Q: A loop aspartate near a group of leucines marks this site on the target, a 2Fe-2S iron-sulfur cluster binding domain-containing protein from Pseudomonadota.

The target sequence is: MPNVTFSSPLLSHPVTIFTADEESSNVLALAEAHRIPLPHVCGRGECGDCMIDVLTLSGKLLGSILTEKEKARLSAAGKMTPEDIRLAEAKDIAPRYRLACQFVPRYEDVLVKFSGRPGDA

The starting nanobody is: DVQLVESGGGVVQPGGSLRLSCVASGYTSGIWLMGWYRQAPGKEREKVAHIIFSGSISYADSAKGRFTISRDESKNTVYLQMNSLRPEDTAAYYCRAIGLWLGEEYWGQGTLVTVSS

The two are predicted to dock like this:
Amino acid sequence: MPNVTFSSPLLSHPVTIFTADEESSNVLALAEAHRIPLPHVCGRGECGDCMIDVLTLSGKLLGSILTEKEKARLSAAGKMTPEDIRLAEAKDIAPRYRLACQFVPRYEDVLVKFSGRPGDA
Amino acid sequence: DVQLVESGGGVVQPGGSLRLSCVASGYTSGIWLMGWYRQAPGKEREKVAHIIFSGSISYADSAKGRFTISRDESKNTVYLQMNSLRPEDTAAYYCRAIGLWLGEEYWGQGTLVTVSS
């Protein structure tokens, strides 16, 4: 199970959480369970408040695939281009930005950064 | 910036041991993790192990049970203890660090490990 490291101006130091073995918890659920102050409202991929900047070690899309809601919201915010979508879906290249409520980390450790401002990763 | 200097490579017989060191200097408080990668001739560079500075360790399957990564926080140094070495472990070993802010990537110059009879 991957380790998820959270880094943010809202934290005095980075916090690493070892993910539980049996569930596919998205990053928002992990943050809530461990009292990480990640902005959110809807939790359904609709509002975009839980936007995060994700660093993967491989650069490959090993976690959950992009959802239609995620693509729509990130594109509307100017954080995801059609090329980013094409590379993620055709070449398994990890996009930089995700919505925490839609992103399930798998297979490798990730760094998740958030600004603390809703919808501004 | 972060600078990384590896040491400890050399030539050993199969079954032997080596301990690699990587000393980090510069803006080390901004490091998320440090680790070891290796590249054998004609192969792609591959992960060996890494240590997240908040305490967690990860190993590639090929390293599990034989290699141990560790960190001396006071010296900003990460070690790779390599035991039960095999000819297929022959490679250039590189230290890698990844920063917290931009995911900035830093590499050392590499240290050569040769395992041959």

How should I read the trials?

A: Every structure and outcome here is predicted, and none is measured. Each trial mutates the working design, the best so far, beginning with a nanobody that has no reliable pose. Numbering is sequential along each chain, and residues are the binder's unless marked as the target's.

Q: Is H50Y with S54E enhancing, neutral or detrimental for affinity?

A: Strongly enhancing, as predicted, and both carry forward. A pose emerges in which Y50, in CDR2, hydrogen-bonds to target N3 and D109 and rests against target L57 and D109. E54, in the same loop, finds no steady partner. Tyrosine's ring and hydroxyl plausibly suit this partly greasy, partly polar patch, though neither mutation is tested alone.

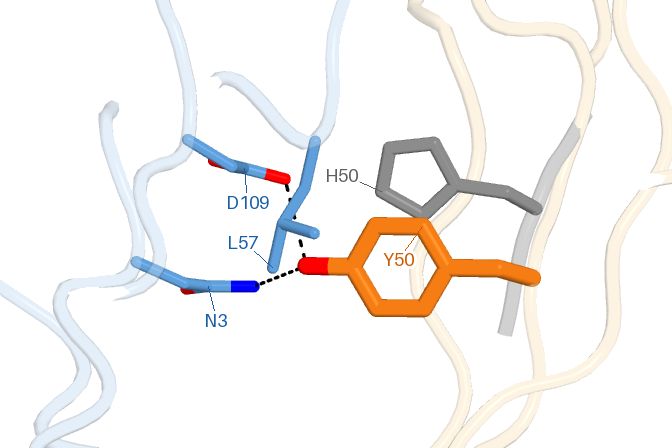
H50Y is shown with the old side chain gray, the new one orange, and target N3, L57 and D109 blue. Only one of the repeated predictions is pictured each time, with dashes for its possible hydrogen bonds; a bond that most other predictions lack is treated as absent in the text.

Q: Are Y50H, S58G, R96S and L100R together an upgrade?

A: No, a large predicted downgrade, with no dependable pose. In the working design, Y50 and S58 hydrogen-bond to target D109, while in CDR3 R96 bonds to the target's T56 backbone and L100 lies against target P14. The blame cannot be divided.

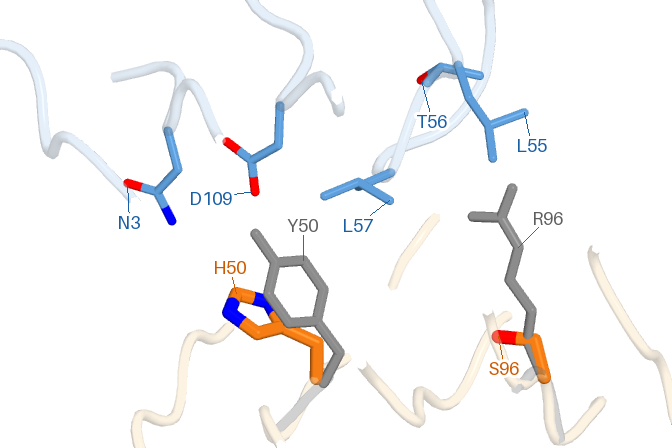
Y50H and R96S are overlaid on the earlier pose, with target N3, L55, T56, L57 and D109.

Q: The W32L, F53S, E105D variant binds about as well as the working design. True or false?

A: False; it is predicted to bind better and becomes the working design. In CDR1, L32 keeps tryptophan's contacts with target P14 and L111 but drops target T5 and L57. F53 lay against target H13, whereas S53 only grazes target P14. Position 105 brushes target L55 either way. Less bulk may let CDR2 settle closer: I52 now meets target P14, and E54 and S56 reach target T16.

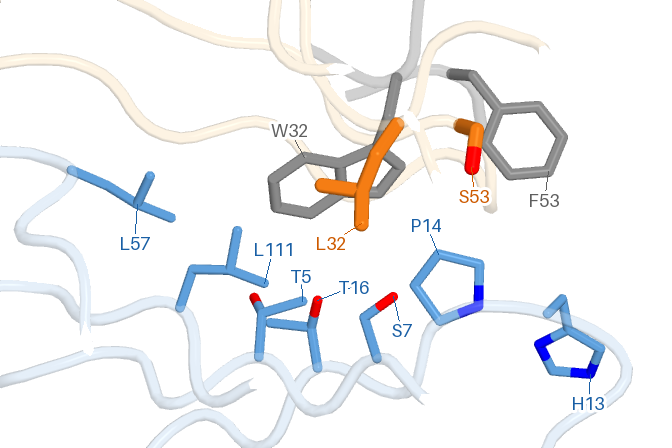
W32L and F53S appear with target T5, S7, H13, P14, T16, L57 and L111.

Q: Is W101R with D105M predicted to strengthen or weaken binding?

A: Predicted to weaken it. In CDR3, R101 gains a backbone hydrogen bond to target K113 where W101 had no steady contact, and M105 sits more fully against target L55. These added contacts don't explain the decline.

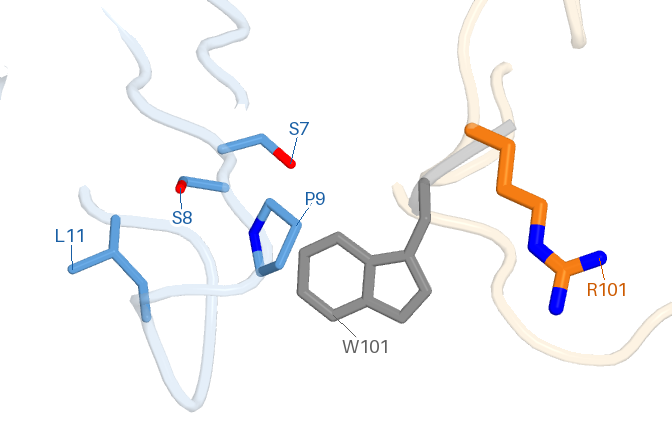
W101R appears with target S7, S8, P9 and L11.

Q: How would you classify E54M, L100Y, W101V and D105K together?

A: Strongly detrimental in the model, leaving the pose uncertain. Methionine is poorly suited to replace E54's hydrogen bonds to target T16, which may matter, since the three CDR3 residues touched the target lightly at most.

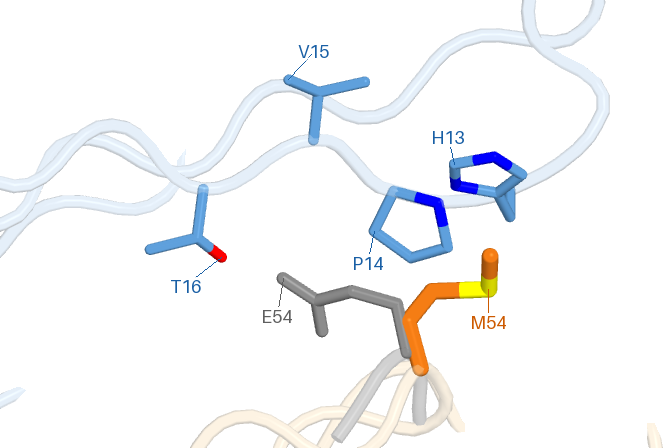
E54M is overlaid on the earlier pose, with target H13, P14, V15 and T16.

Q: Is Y50D with R96W and I98R an upgrade?

A: No, a steep predicted downgrade, without a credible pose. I98 nestled against target L55 and L111, an unlikely home for a charge. D50 would replace a hydrogen-bonding ring with an acid beside target D109, and W96 removes the arginine that bonded to target T56.

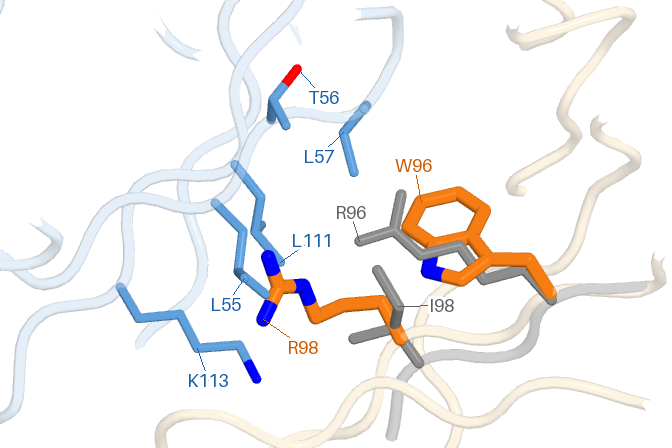
I98R and R96W are overlaid on the earlier pose, with target L55, T56, L57, L111 and K113.

Q: R96T with G99Q leaves binding about equal. True or false?

A: False; predicted binding is far worse, with no settled pose. Threonine may be too short to reach the target's T56 backbone. G99 bonded through its backbone to target K113, perhaps in a conformation that glutamine disfavors.

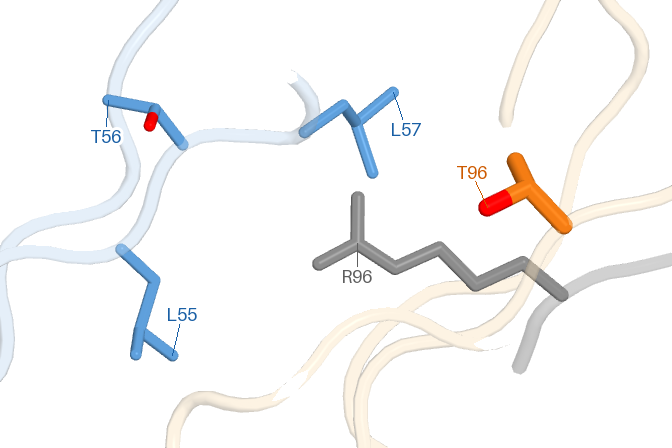
R96T appears with target L55, T56 and L57.

Q: Do Y50D, I57V and L100F strengthen or weaken binding?

A: They are predicted to weaken it greatly, and no clear pose remains. I57 only skimmed target F18, and L100 target S7 and K113, so suspicion falls on trading Y50's ring for a charge that target D109 could repel.

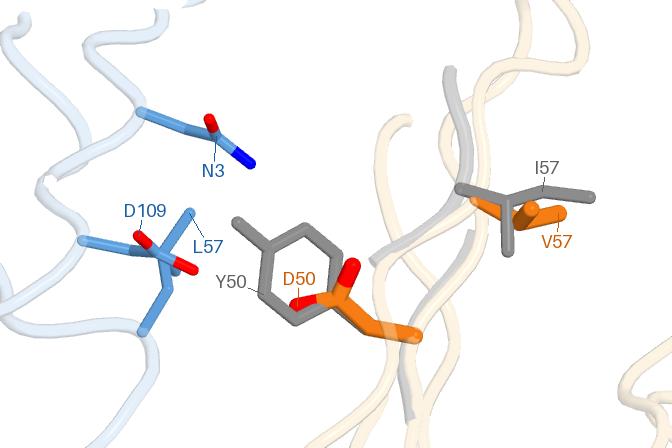
Y50D and I57V are overlaid on the earlier pose, with target N3, L57 and D109.

Q: Are L33R, Y50T, R96P and D105S enhancing, neutral or detrimental?

A: Highly detrimental by prediction, with the pose unresolved. L33 and Y50 both leaned on target L57, which a charged arginine and a small threonine probably cover poorly. Proline cannot make R96's hydrogen bond, while D105 had little contact to lose.

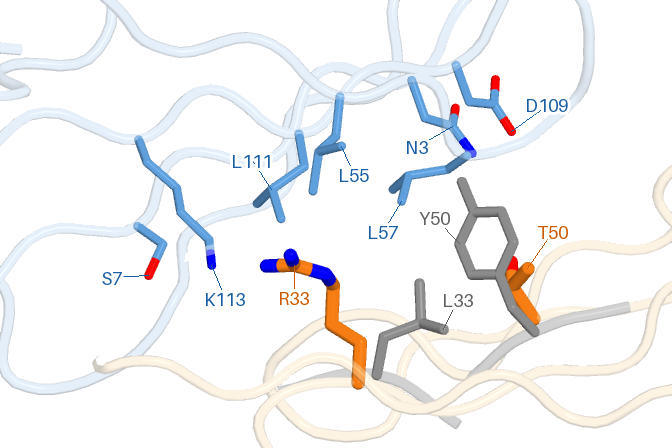
L33R and Y50T are overlaid on the earlier pose, with target residues including N3, L57 and D109.

Q: Is L32Y with L33D an upgrade?

A: No, a large computed downgrade, lacking a trustworthy pose. These CDR1 leucines covered target P14, L111 and L57. Tyrosine may crowd position 32, and aspartate would face a greasy surface.

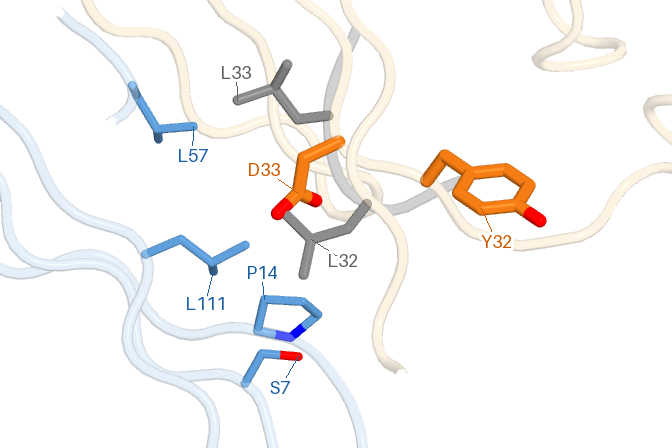
L32Y and L33D appear with target S7, P14, L57 and L111.

Q: The L33Y, S58Y, L100R, G103S variant and the working design bind about equally. True or false?

A: False; the variant is predicted to bind better, and all four carry forward. Y33 keeps target L57 and adds target L111. Where L100 made glancing contact, R100 bonds through its backbone to target S7 and also bonds to the target's L11 backbone. Y58 gives up serine's bond to target D109, and position 103 still has no steady partner.

Elsewhere, Y50 regains target N3, W101 meets target K113 and L102 meets target L111. Y37 and K47 each lose a packing contact, and R96 loses its bond to target T56. Wider coverage may outweigh those losses, but no single mutation can take credit.

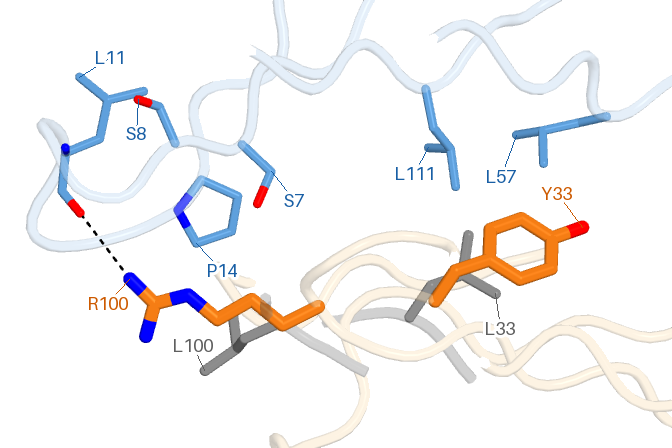
L100R and L33Y appear with target S7, S8, L11, P14, L57 and L111.

Q: Do I52T, E54T and W101S strengthen or weaken binding?

A: They are predicted to weaken it sharply, and the pose changes. E54's bonds to target T16 vanish, as does W101's packing against target S8, P9 and K113. T54 instead meets target E83, and T52 grazes target L87, suggesting that the old side chains helped hold the binder in place.

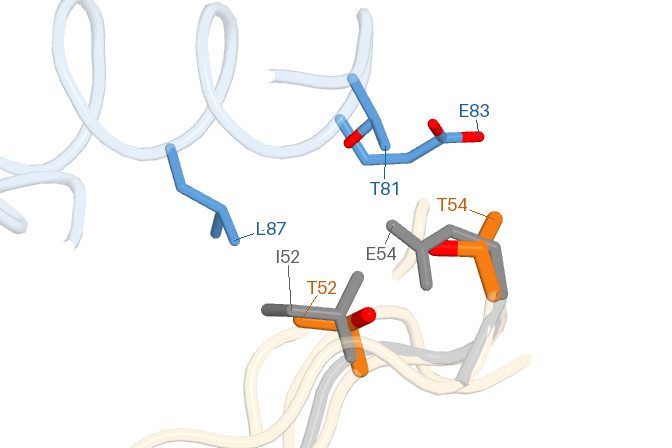
E54T and I52T appear with target T81, E83 and L87, the old binder overlaid on the new pose.

Q: How would you classify Y50W with S53P?

A: Strongly detrimental in the prediction, with no convincing pose. Tryptophan is bulkier and lacks the hydroxyl suited to target N3 and D109. S53 hardly touched target P14, but proline could reshape CDR2.

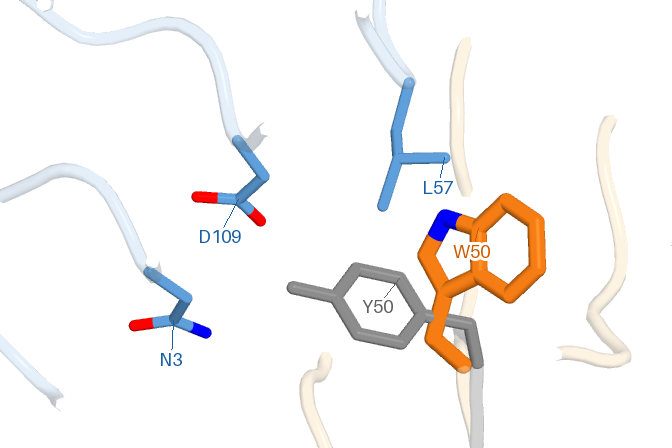
Y50W is overlaid on the earlier pose, with target N3, L57 and D109.

Q: Is I52L with R100S an upgrade?

A: No, a major predicted downgrade. L52 trades several light contacts for packing against target T5, while S100 loses the bonds to target S7 and L11. E54's bond to the target's T16 backbone also goes, along with S56's contacts with target T16 and F18, so CDR2 may have shifted.

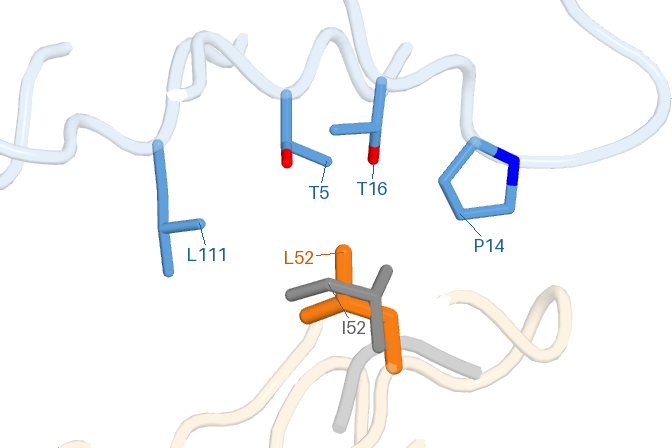
I52L appears with target T5, P14, T16 and L111.

Q: L32F with R96L leaves binding about the same. True or false?

A: False; modelled binding is far worse, and the pose is uncertain. A ring may fit less well than L32 against target P14 and L111. R96 now only brushes target L55 and L57, so its contacts explain little.

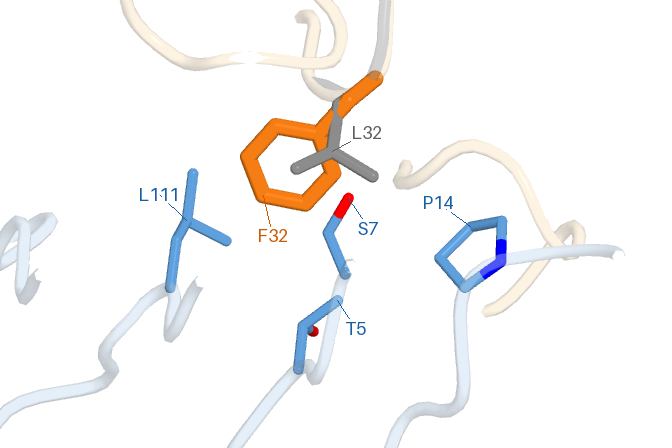
L32F is overlaid on the earlier pose, with target T5, S7, P14 and L111.

Q: Does I98A with W101S strengthen or weaken binding?

A: It is predicted to weaken it severely, leaving no firm pose. Both side chains shrink, probably uncovering target L55 and L111 beneath I98, and target S8, P9 and K113 beneath W101.

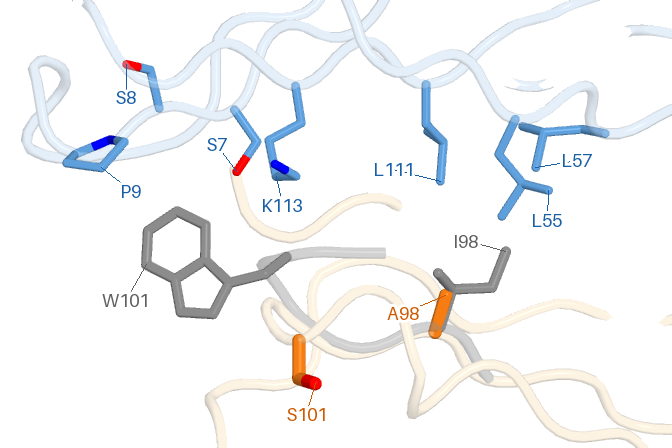
W101S and I98A are overlaid on the earlier pose, with target residues including P9, L55, L111 and K113.

Q: Are L32A, R96N, I98V and D105V enhancing, neutral or detrimental?

A: Very detrimental, as computed, with no reliable placement. Trimming L32 and I98 plausibly thins the packing around target L111, though replacing R96 and D105, both near target L55, may contribute.

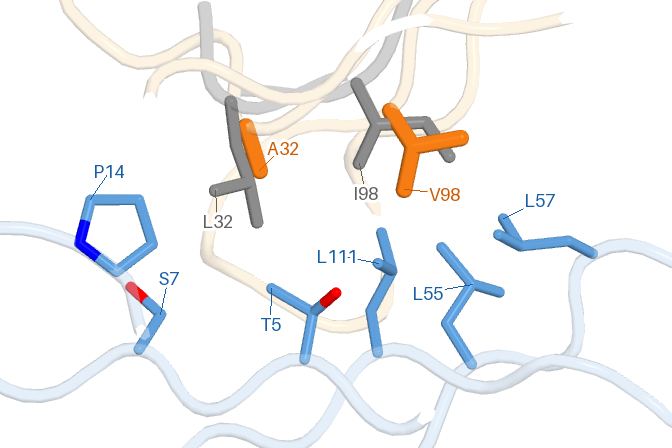
L32A and I98V are overlaid on the earlier pose, with target residues including P14, L55 and L111.

Q: Which design is best overall?

A: The one carrying W32L, L33Y, H50Y, F53S, S54E, S58Y, L100R, G103S and E105D. It is predicted to bind far better than the start, with moderate confidence in its interface.

Its sequence is: DVQLVESGGGVVQPGGSLRLSCVASGYTSGILYMGWYRQAPGKEREKVAYIISEGSIYYADSAKGRFTISRDESKNTVYLQMNSLRPEDTAAYYCRAIGRWLSEDYWGQGTLVTVSS

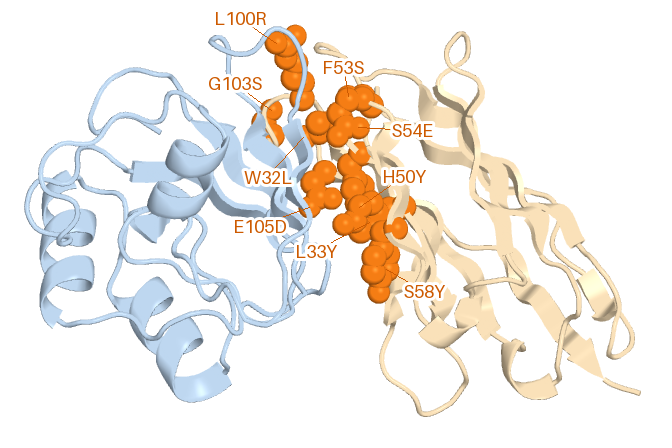
The whole complex shows the target pale blue and the binder pale orange, with side chains changed from the start as orange spheres.

Q: What does this target want from a binder?

A: The predictions favor hydrophobic cover for target P14, L55, L57 and L111, supplied by L32, Y33, I98 and L102. Beside that patch, they favor tyrosine at 50, bonding to target N3 and D109, with framework K47 forming a salt bridge to the same aspartate. Around the edges, they favor glutamate at 54 for target T16, arginine at 100 for target S7 and L11, and tryptophan at 101 against target S8, P9 and K113.

They disfavor charges at 33 or 98, rings at 32, smaller side chains at 32, 98 or 101, and replacing Y50, I52 or E54. Every variant that replaces binder R96 also fares badly, despite its slight contact in the best design. Because the mutations all come in groups, each of these preferences remains an inference.